# Side-chain replacements in a minibinder against a bacterial DinB-like protein

The target is a bacterial DinB-like domain-containing protein.

Target sequence: MGSTCARCGGARRRTPDRTDGPIGTPGKRRELMSGRAEELARRFEQANGELIKAVESCSDEQWRKTCSGEQWSVGVTAHHVAVSYGPIAGLVQALATGQRVPPLTSDMLDAGNAEHARQFAGCTKRETVDLLRGGGQAAASTVRGLSDEHLDNGAELPLMGGQRVSAGRIVEMGLIGHPTSHLESIRAAL

Starting binder sequence: QSPKEEFRELLRFFKSLINVAKKLGNEDAVKYLESIMSKAAEKFIKDHGISEEEVRKIIEEVLA

Folding the sequences together gives this model.
């Protein structure tokens, strides 16, 4: 497969003379799915699936072991990932559509995550698996709805030190990398 | 943009996520988001010195 087959002459401006044809049924046309978005969604589903398998295989004793980096139990660590999918997908959507991003910093997240760890110290495997499945399905659906342009849109993020980060990169880091990294910690604690 | 407007946007962002979590019946996600929102709001208010009266008005406006 050749790398590129670019031809000079692609600068011609097209007129949009086919734009306002009769409006058909009010139902939405099926949008073309982005191959990049589909691949990212599948990678996320694979990462989430591996975490679900690990959680389902935990004994009650293993569930209570401490992940050394997080200083949370295996259970709290998995539950933290489960509840994070919605907020991360929300940030992805905001970046993708050019919406104003919240002035959220890493210190704010750290404080909230510490509170989560205290509040959910008693979380159960069944509840956590249900959240991973439901939250995962919703987040994957969000990713699949993104166009290539959406994936390339970004903004400067205080939680990234003010660096510009694209929606696609947040999917890679926040939806795919995040559960993968915590799963590594869980496995090391088992 | 003024600190008060940034504070409103912070709360609106969390409210929209909380509403989605509620619609999905995900009570643990609601509690998680409320915890994050509470801690983020606390820090933002302290860092920018928004008055208690104005904080109360904005919270009522956005989260009602």
């Amino acid at each position: 497969m050749g790398s590129t087959c670019a031809r000079c002459g692609g600068a011609r401006r097209r007129t949009p003379d086919r734009t306002d044809g009769p409006i058909g049924t009010p139902g939405k046309r099926r949008e073309l799915m982005s191959g990049r978005a589909e691949e990212l969604a599948r990678r996320f589903e694979q990462a989430n699936g591996e975490l679900i398998k690990a959680v389902e295989s935990c004994s009650d004793e293993q569930w209570r072991k401490t992940c050394s980096g997080e200083q949370w139990s295996v259970g709290v660590t998995a539950h933290h990932v489960a509840v994070s999918y919605g907020p991360i997908a929300g940030l992805v959507q905001a970046l993708a559509t050019g919406q104003r991003v919240p002035p959220l910093t890493s210190d704010m997240l750290d404080a909230g995550n510490a509170e989560h760890a205290r509040q959910f110290a008693g979380c159960t495997k069944r509840e956590t698996v249900d959240l991973l499945r439901g939250g995962g399905q919703a987040a994957a659906s969000t990713v699949r709805g993104l166009s290539d342009e959406h994936l390339d849109n970004g903004a400067e993020l205080p939680l990234m030190g003010g660096q510009r980060v694209s929606a696609g990169r947040i999917v890679e880091m926040g939806l795919i990398g995040h559960p993968t990294s915590h799963l590594e910690s869980i496995r090391a604690a088992l | 943009q003024s600190p008060k407007e940034e504070f409103r946007e912070l709360l609106r962002f969390f409210k929209s996520l909380i509403n989605v979590a509620k619609k999905l019946g995900n009570e643990d996600a609601v509690k998680y988001l409320e915890s994050i929102m509470s801690k983020a709001a606390e820090k933002f208010i302290k860092d920018h010195g928004i008055s208690e009266e104005e904080v109360r008005k904005i919270i009522e406006e956005v989260l009602a």

All structures and changes in binding described here are computed, and none has been confirmed by measurement.

## Mutant 1: F13D

The binder bearing F13D is predicted to engage the target less tightly than the starting design does. Binder Phe13, in helix 1, lies against target Gly90, Leu91 and Pro102, whereas the mutant cannot be placed with confidence. A short, charged aspartate is probably ill suited to this nonpolar patch.

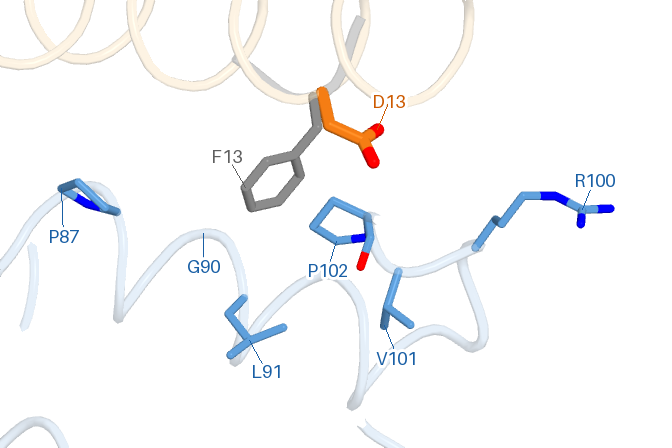
F13D overlaid on the earlier pose near target Gly90, Leu91 and Pro102, with the old side chain gray, the new one orange and target residues blue. Throughout, dashed lines are the polar contacts of just the one model drawn; the description keeps to bonds found in a majority of the models.

## Mutant 2: F13L/D28N

The binder is altered by F13L/D28N, and its predicted grip is greatly loosened. Leucine shrinks the nonpolar side chain at binder position 13, while asparagine neutralizes Asp28, which hydrogen-bonds to target His79 from helix 2. No reliable binding geometry emerges, and either replacement could be responsible.

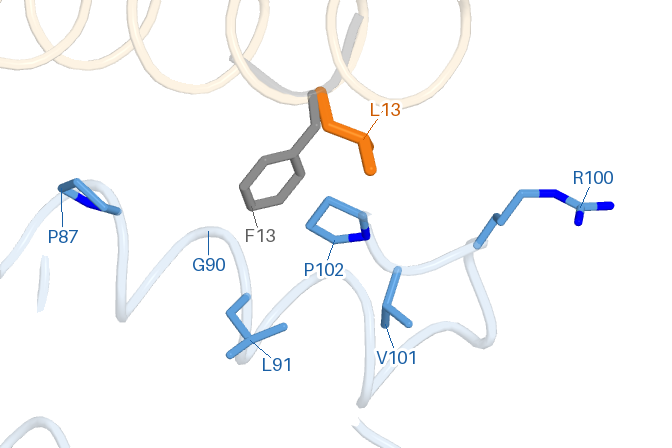
F13L overlaid on the earlier pose near target Gly90, Leu91 and Pro102.

## Mutant 3: Y32N

The Y32N change is predicted to hurt binding severely. Binder Tyr32, in helix 2, touches target Val83, Pro87 and His116 and hydrogen-bonds to Asn113. With asparagine, the binder's position becomes uncertain. This polar side chain may cover the nonpolar surface poorly, and it also has a low helix propensity.

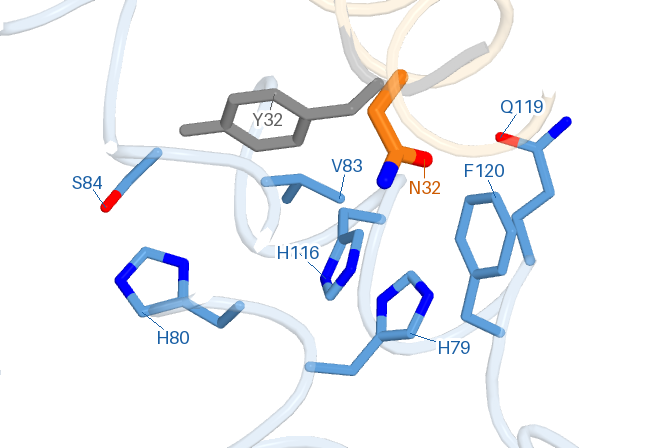
Y32N overlaid on the earlier pose near target Val83 and His116.

## Mutant 4: D28L/A40F

Carrying D28L/A40F, the binder falls far short of the starting design in predicted binding. Leucine cannot make the hydrogen bond of binder Asp28 to target His79, and phenylalanine adds bulk where binder Ala40 meets target Met108. Either could explain why the model finds no convincing arrangement.

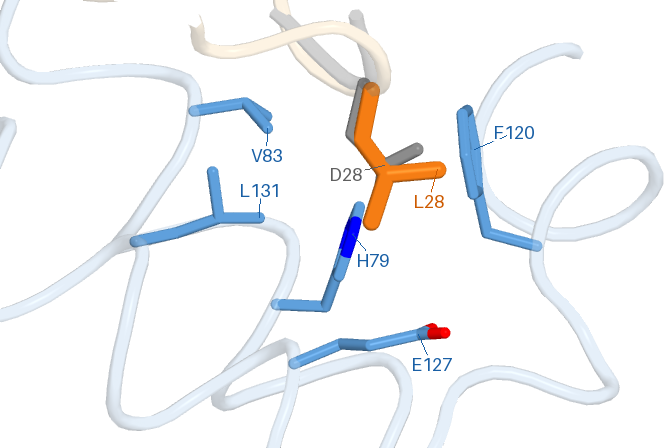
D28L overlaid on the earlier pose near target His79, Phe120 and Leu131.

## Mutant 5: L10E/L24G

Between L10E/L24G and the starting design, the predicted advantage lies heavily with the starting design. Binder Leu10 rests on target Pro103, and binder Leu24 only grazes target Ala138. The mutant has no dependable docking position. Charge at a nonpolar contact and a flexible glycine in helix 1 are both plausible causes.

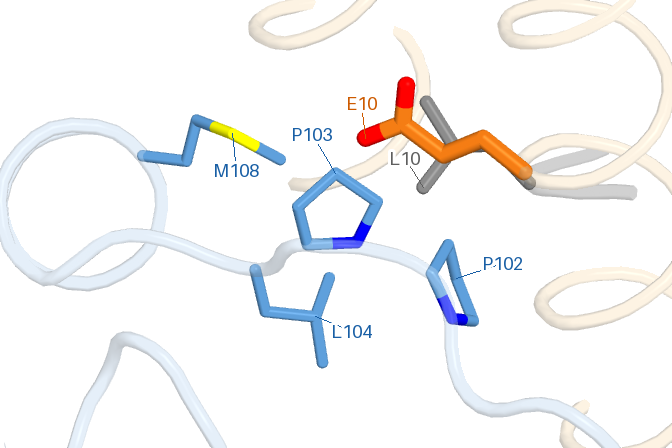
L10E beside target Pro102, Pro103, Leu104 and Met108.

## Mutant 6: L10Y/K31S

The binder bearing L10Y/K31S is expected to engage the target far less tightly than the starting design does. Tyrosine brings a ring and a hydroxyl to the contact with target Pro103, while serine removes the long chain that binder Lys31 lays against target Phe120. The modelled complex is unreliable, and the two effects cannot be separated.

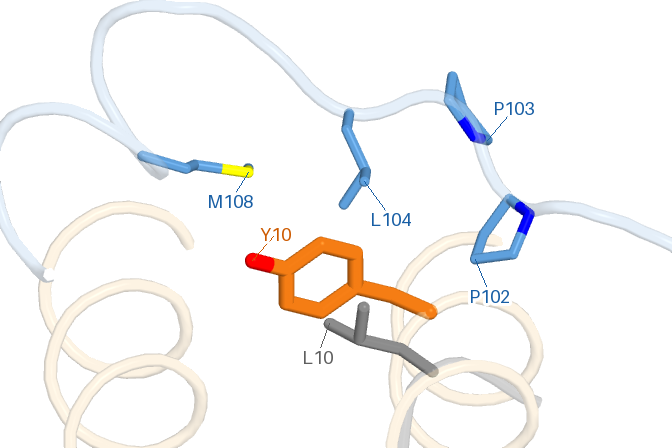
L10Y beside target Pro102, Pro103, Leu104 and Met108.

## Mutant 7: D28M

Altering the binder by D28M sharply loosens its predicted grip. Binder Asp28 touches target His79, Phe120 and Leu131, but also sits near the like charge of Glu127. Methionine removes that charge along with the hydrogen bond to His79, and leaves the binder without a well-defined placement. Greater hydrophobicity alone appears insufficient here.

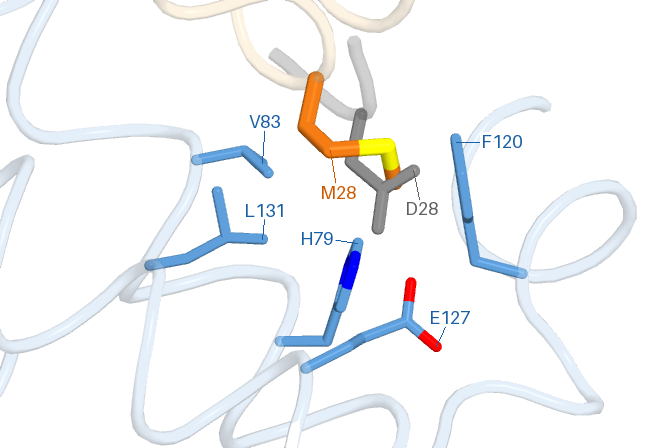
D28M among target His79, Phe120, Glu127 and Leu131.

## Mutant 8: D28P

The D28P change is predicted to help binding. Binder Pro28 gives up the hydrogen bond to target His79 but keeps Phe120 and Leu131, with no charge to repel Glu127. Since methionine is also uncharged, the benefit probably comes from proline's compact, rigid ring, which suits the first turn of a helix.

Elsewhere, binder Leu17, Tyr32 and Ile36 gain packing against target Gly90, Asn113 and Leu109, respectively, while binder Lys39 leaves target Gly112 and binder Phe44 leaves target Met108. This mutant becomes the best design so far and the basis for further replacements.

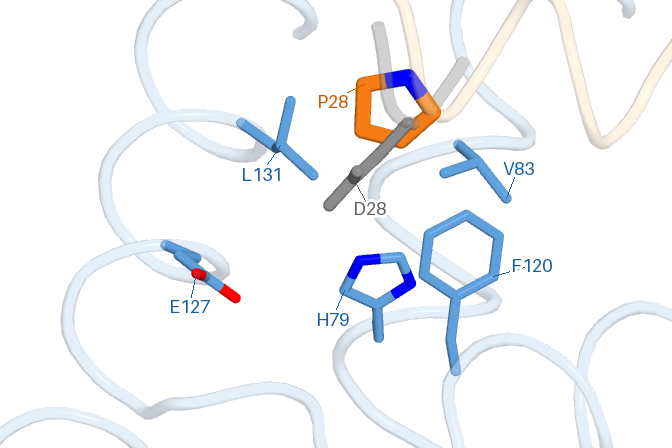
D28P among target His79, Phe120, Glu127 and Leu131.

## Mutant 9: L33F

With L33F, the binder greatly underperforms the best design so far in predicted binding. Binder Leu33, in helix 2, sits against target Pro87. Phenylalanine yields no trustworthy complex, perhaps because its larger, flat ring does not fit the same space.

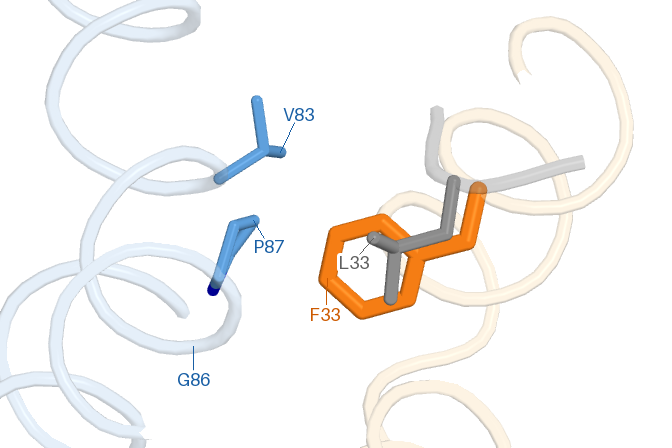
L33F beside target Val83, Gly86 and Pro87.

## Mutant 10: N26Y

Comparing N26Y with the best design so far gives the latter a large predicted advantage. Binder Asn26, in the loop before helix 2, just brushes target Leu131. Tyrosine contacts Leu131, Gly134 and Gly135 and hydrogen-bonds to the Gly134 backbone. These gains do not explain the result; possibly the loop needs asparagine's ability to adopt turn conformations.

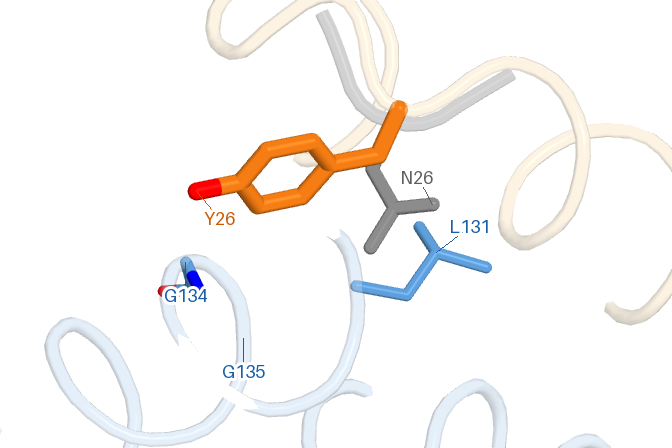
N26Y beside target Leu131, Gly134 and Gly135.

## Mutant 11: I36Y

The binder bearing I36Y is predicted to hold the target much less tightly than the best design so far does. Binder Ile36 fits against target Leu109 and Gly112, where the absence of a side chain lets the helices approach closely. Tyrosine may be too large for this gap, and the mutant's orientation is left unresolved.

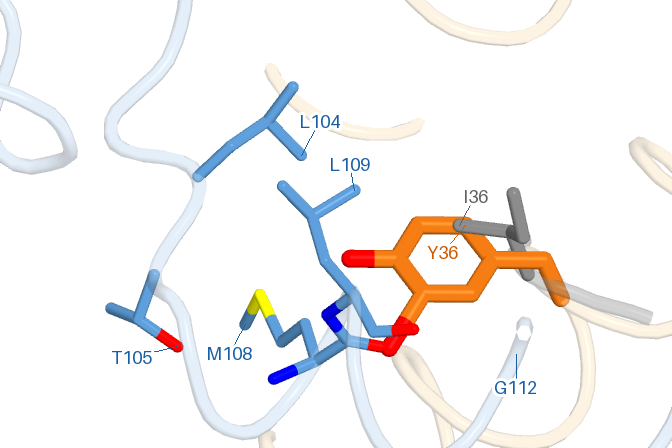
I36Y beside target Met108, Leu109 and Gly112.

## Mutant 12: S35A

The binder is altered by S35A, and its computed grip tightens. Serine and alanine at this helix 2 position both touch target Glu115, so the contacts offer no explanation. Alanine's stronger helix propensity may steady the binding surface. S35A joins D28P in the best design so far.

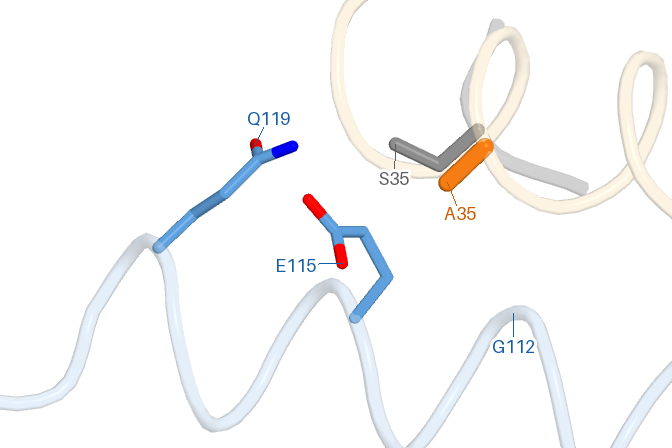
S35A beside target Gly112, Glu115 and Gln119.

## Mutant 13: K39R

The K39R change is predicted to be roughly neutral for binding. Arginine preserves the contact of binder Lys39 with target Ala111, but brings its positive charge close to target Arg118. The similar side chain appears to add nothing useful, and lysine stays.

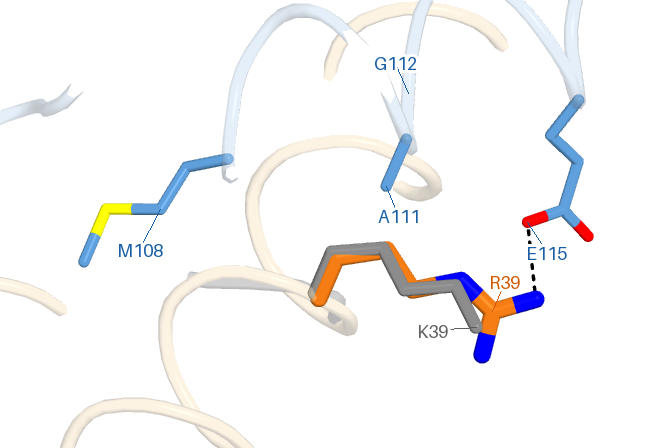
K39R beside target Met108, Ala111 and Glu115.

## Mutant 14: L10F/K43E

Carrying L10F/K43E, the binder outperforms the best design so far in predicted binding. Binder Leu10 by now rests on target Pro102, and phenylalanine extends this nonpolar contact to Leu104 and Met108. In helix 2, binder Glu43 keeps lysine's contact with target Met108 and adds a hydrogen bond to Thr105, despite the like charge of nearby Asp107.

Binder Glu6, Phe13 and Pro28 also gain target Pro103, Ala94 and His79, respectively, while binder Tyr32 loses target His116 and binder Ile36 loses target Gly112. Neither replacement can be credited alone, and both are carried forward.

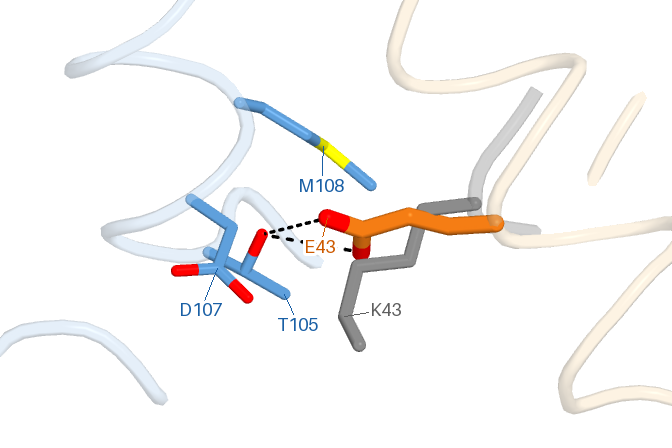
K43E beside target Thr105, Asp107 and Met108.

## Mutant 15: R12E/E34K

R12E/E34K against the best design so far is essentially a tie in predicted binding. Neither binder position, in helix 1 and helix 2 respectively, touches the target consistently before or after, which probably explains why the charge reversals are tolerated. Binder Glu6 slips off target Pro103, and the pair is not kept.

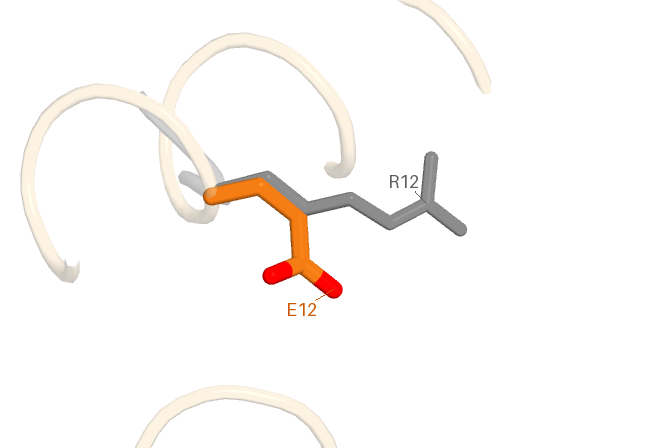
R12E, with no target residue close enough to be drawn.

## Mutant 16: Y32M

The binder bearing Y32M is predicted to engage the target about as tightly as the best design so far does. Methionine retains target Val83 and Gly112 but loses Pro87 and Asn113, including the hydrogen bond. Binder Leu17 also leaves target Pro87, and binder Pro28 leaves target Leu131. The ring and its hydrogen bond thus seem dispensable in this background, although tyrosine is retained.

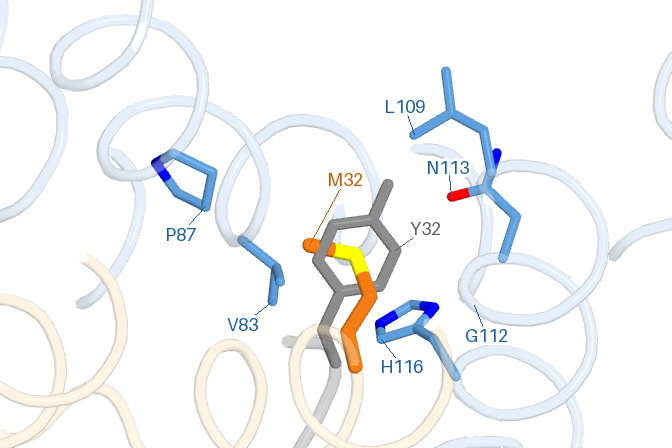
Y32M among target Val83, Pro87, Gly112 and Asn113.

## Mutant 17: Y32T

Altering the binder by Y32T leaves its predicted grip about as it was, and tyrosine again stays. Threonine touches only target Gly112. Binder Gln1 loses its hydrogen bond to target Arg100, and binder Pro28 loses target Leu131. The contacts do not explain why threonine is tolerated when asparagine is so costly. Its methyl group may help, or the replacements adopted since Y32N may make the interface more forgiving.

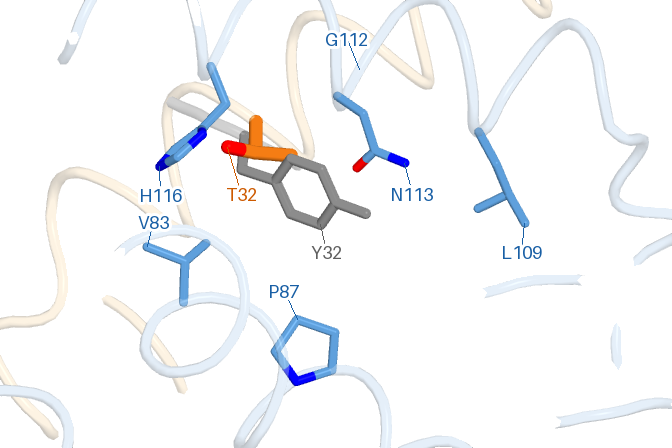
Y32T among target Val83, Pro87, Gly112 and Asn113.

## The resulting design and what the target favors

The best design overall is mutant 14, which combines L10F/D28P/S35A/K43E. It has a confidently modelled interface and is predicted to bind far better than the starting design.

Final binder sequence: QSPKEEFREFLRFFKSLINVAKKLGNEPAVKYLEAIMSKAAEEFIKDHGISEEEVRKIIEEVLA

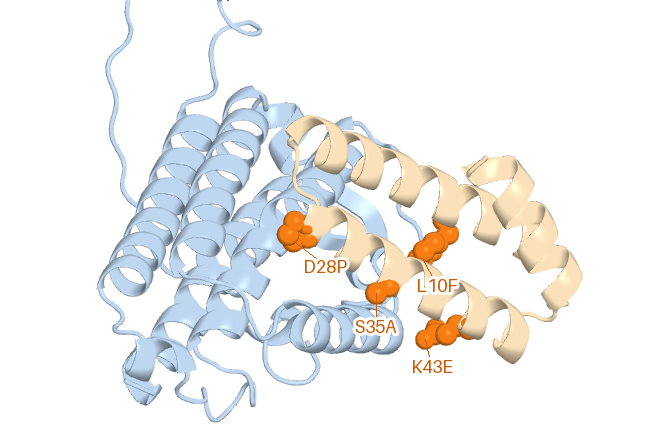
The whole final complex, with the target pale blue, the binder pale orange and the side chains that differ from the start as orange spheres.

The predictions favor a largely nonpolar interface carried by two binder helices. In helix 1, Phe10, Phe13 and Phe14 cover the target loop around Pro102 and Leu104, while Leu17 meets target Pro87 and Gly90. Aspartate at binder position 13 is disfavored. Polar contacts lie at the margins, where binder Gln1 and Glu9 meet target Arg100 and binder Glu43 meets target Thr105. The support for Phe10 and Glu43 applies only to the pair.

In helix 2, the predictions favor proline at position 28, against target His79, Phe120 and Leu131, and alanine at position 35, against target Glu115. Medium-sized aliphatic side chains suit binder positions 33 and 36. Position 32 accepts tyrosine, methionine or threonine in the improved binder, although asparagine is costly in the starting one.

The replacements to avoid include methionine at binder position 28 and aromatic rings at 26, 33 and 36. On this surface, close fit and a well-supported backbone appear to matter more to predicted binding than added bulk or extra contacts.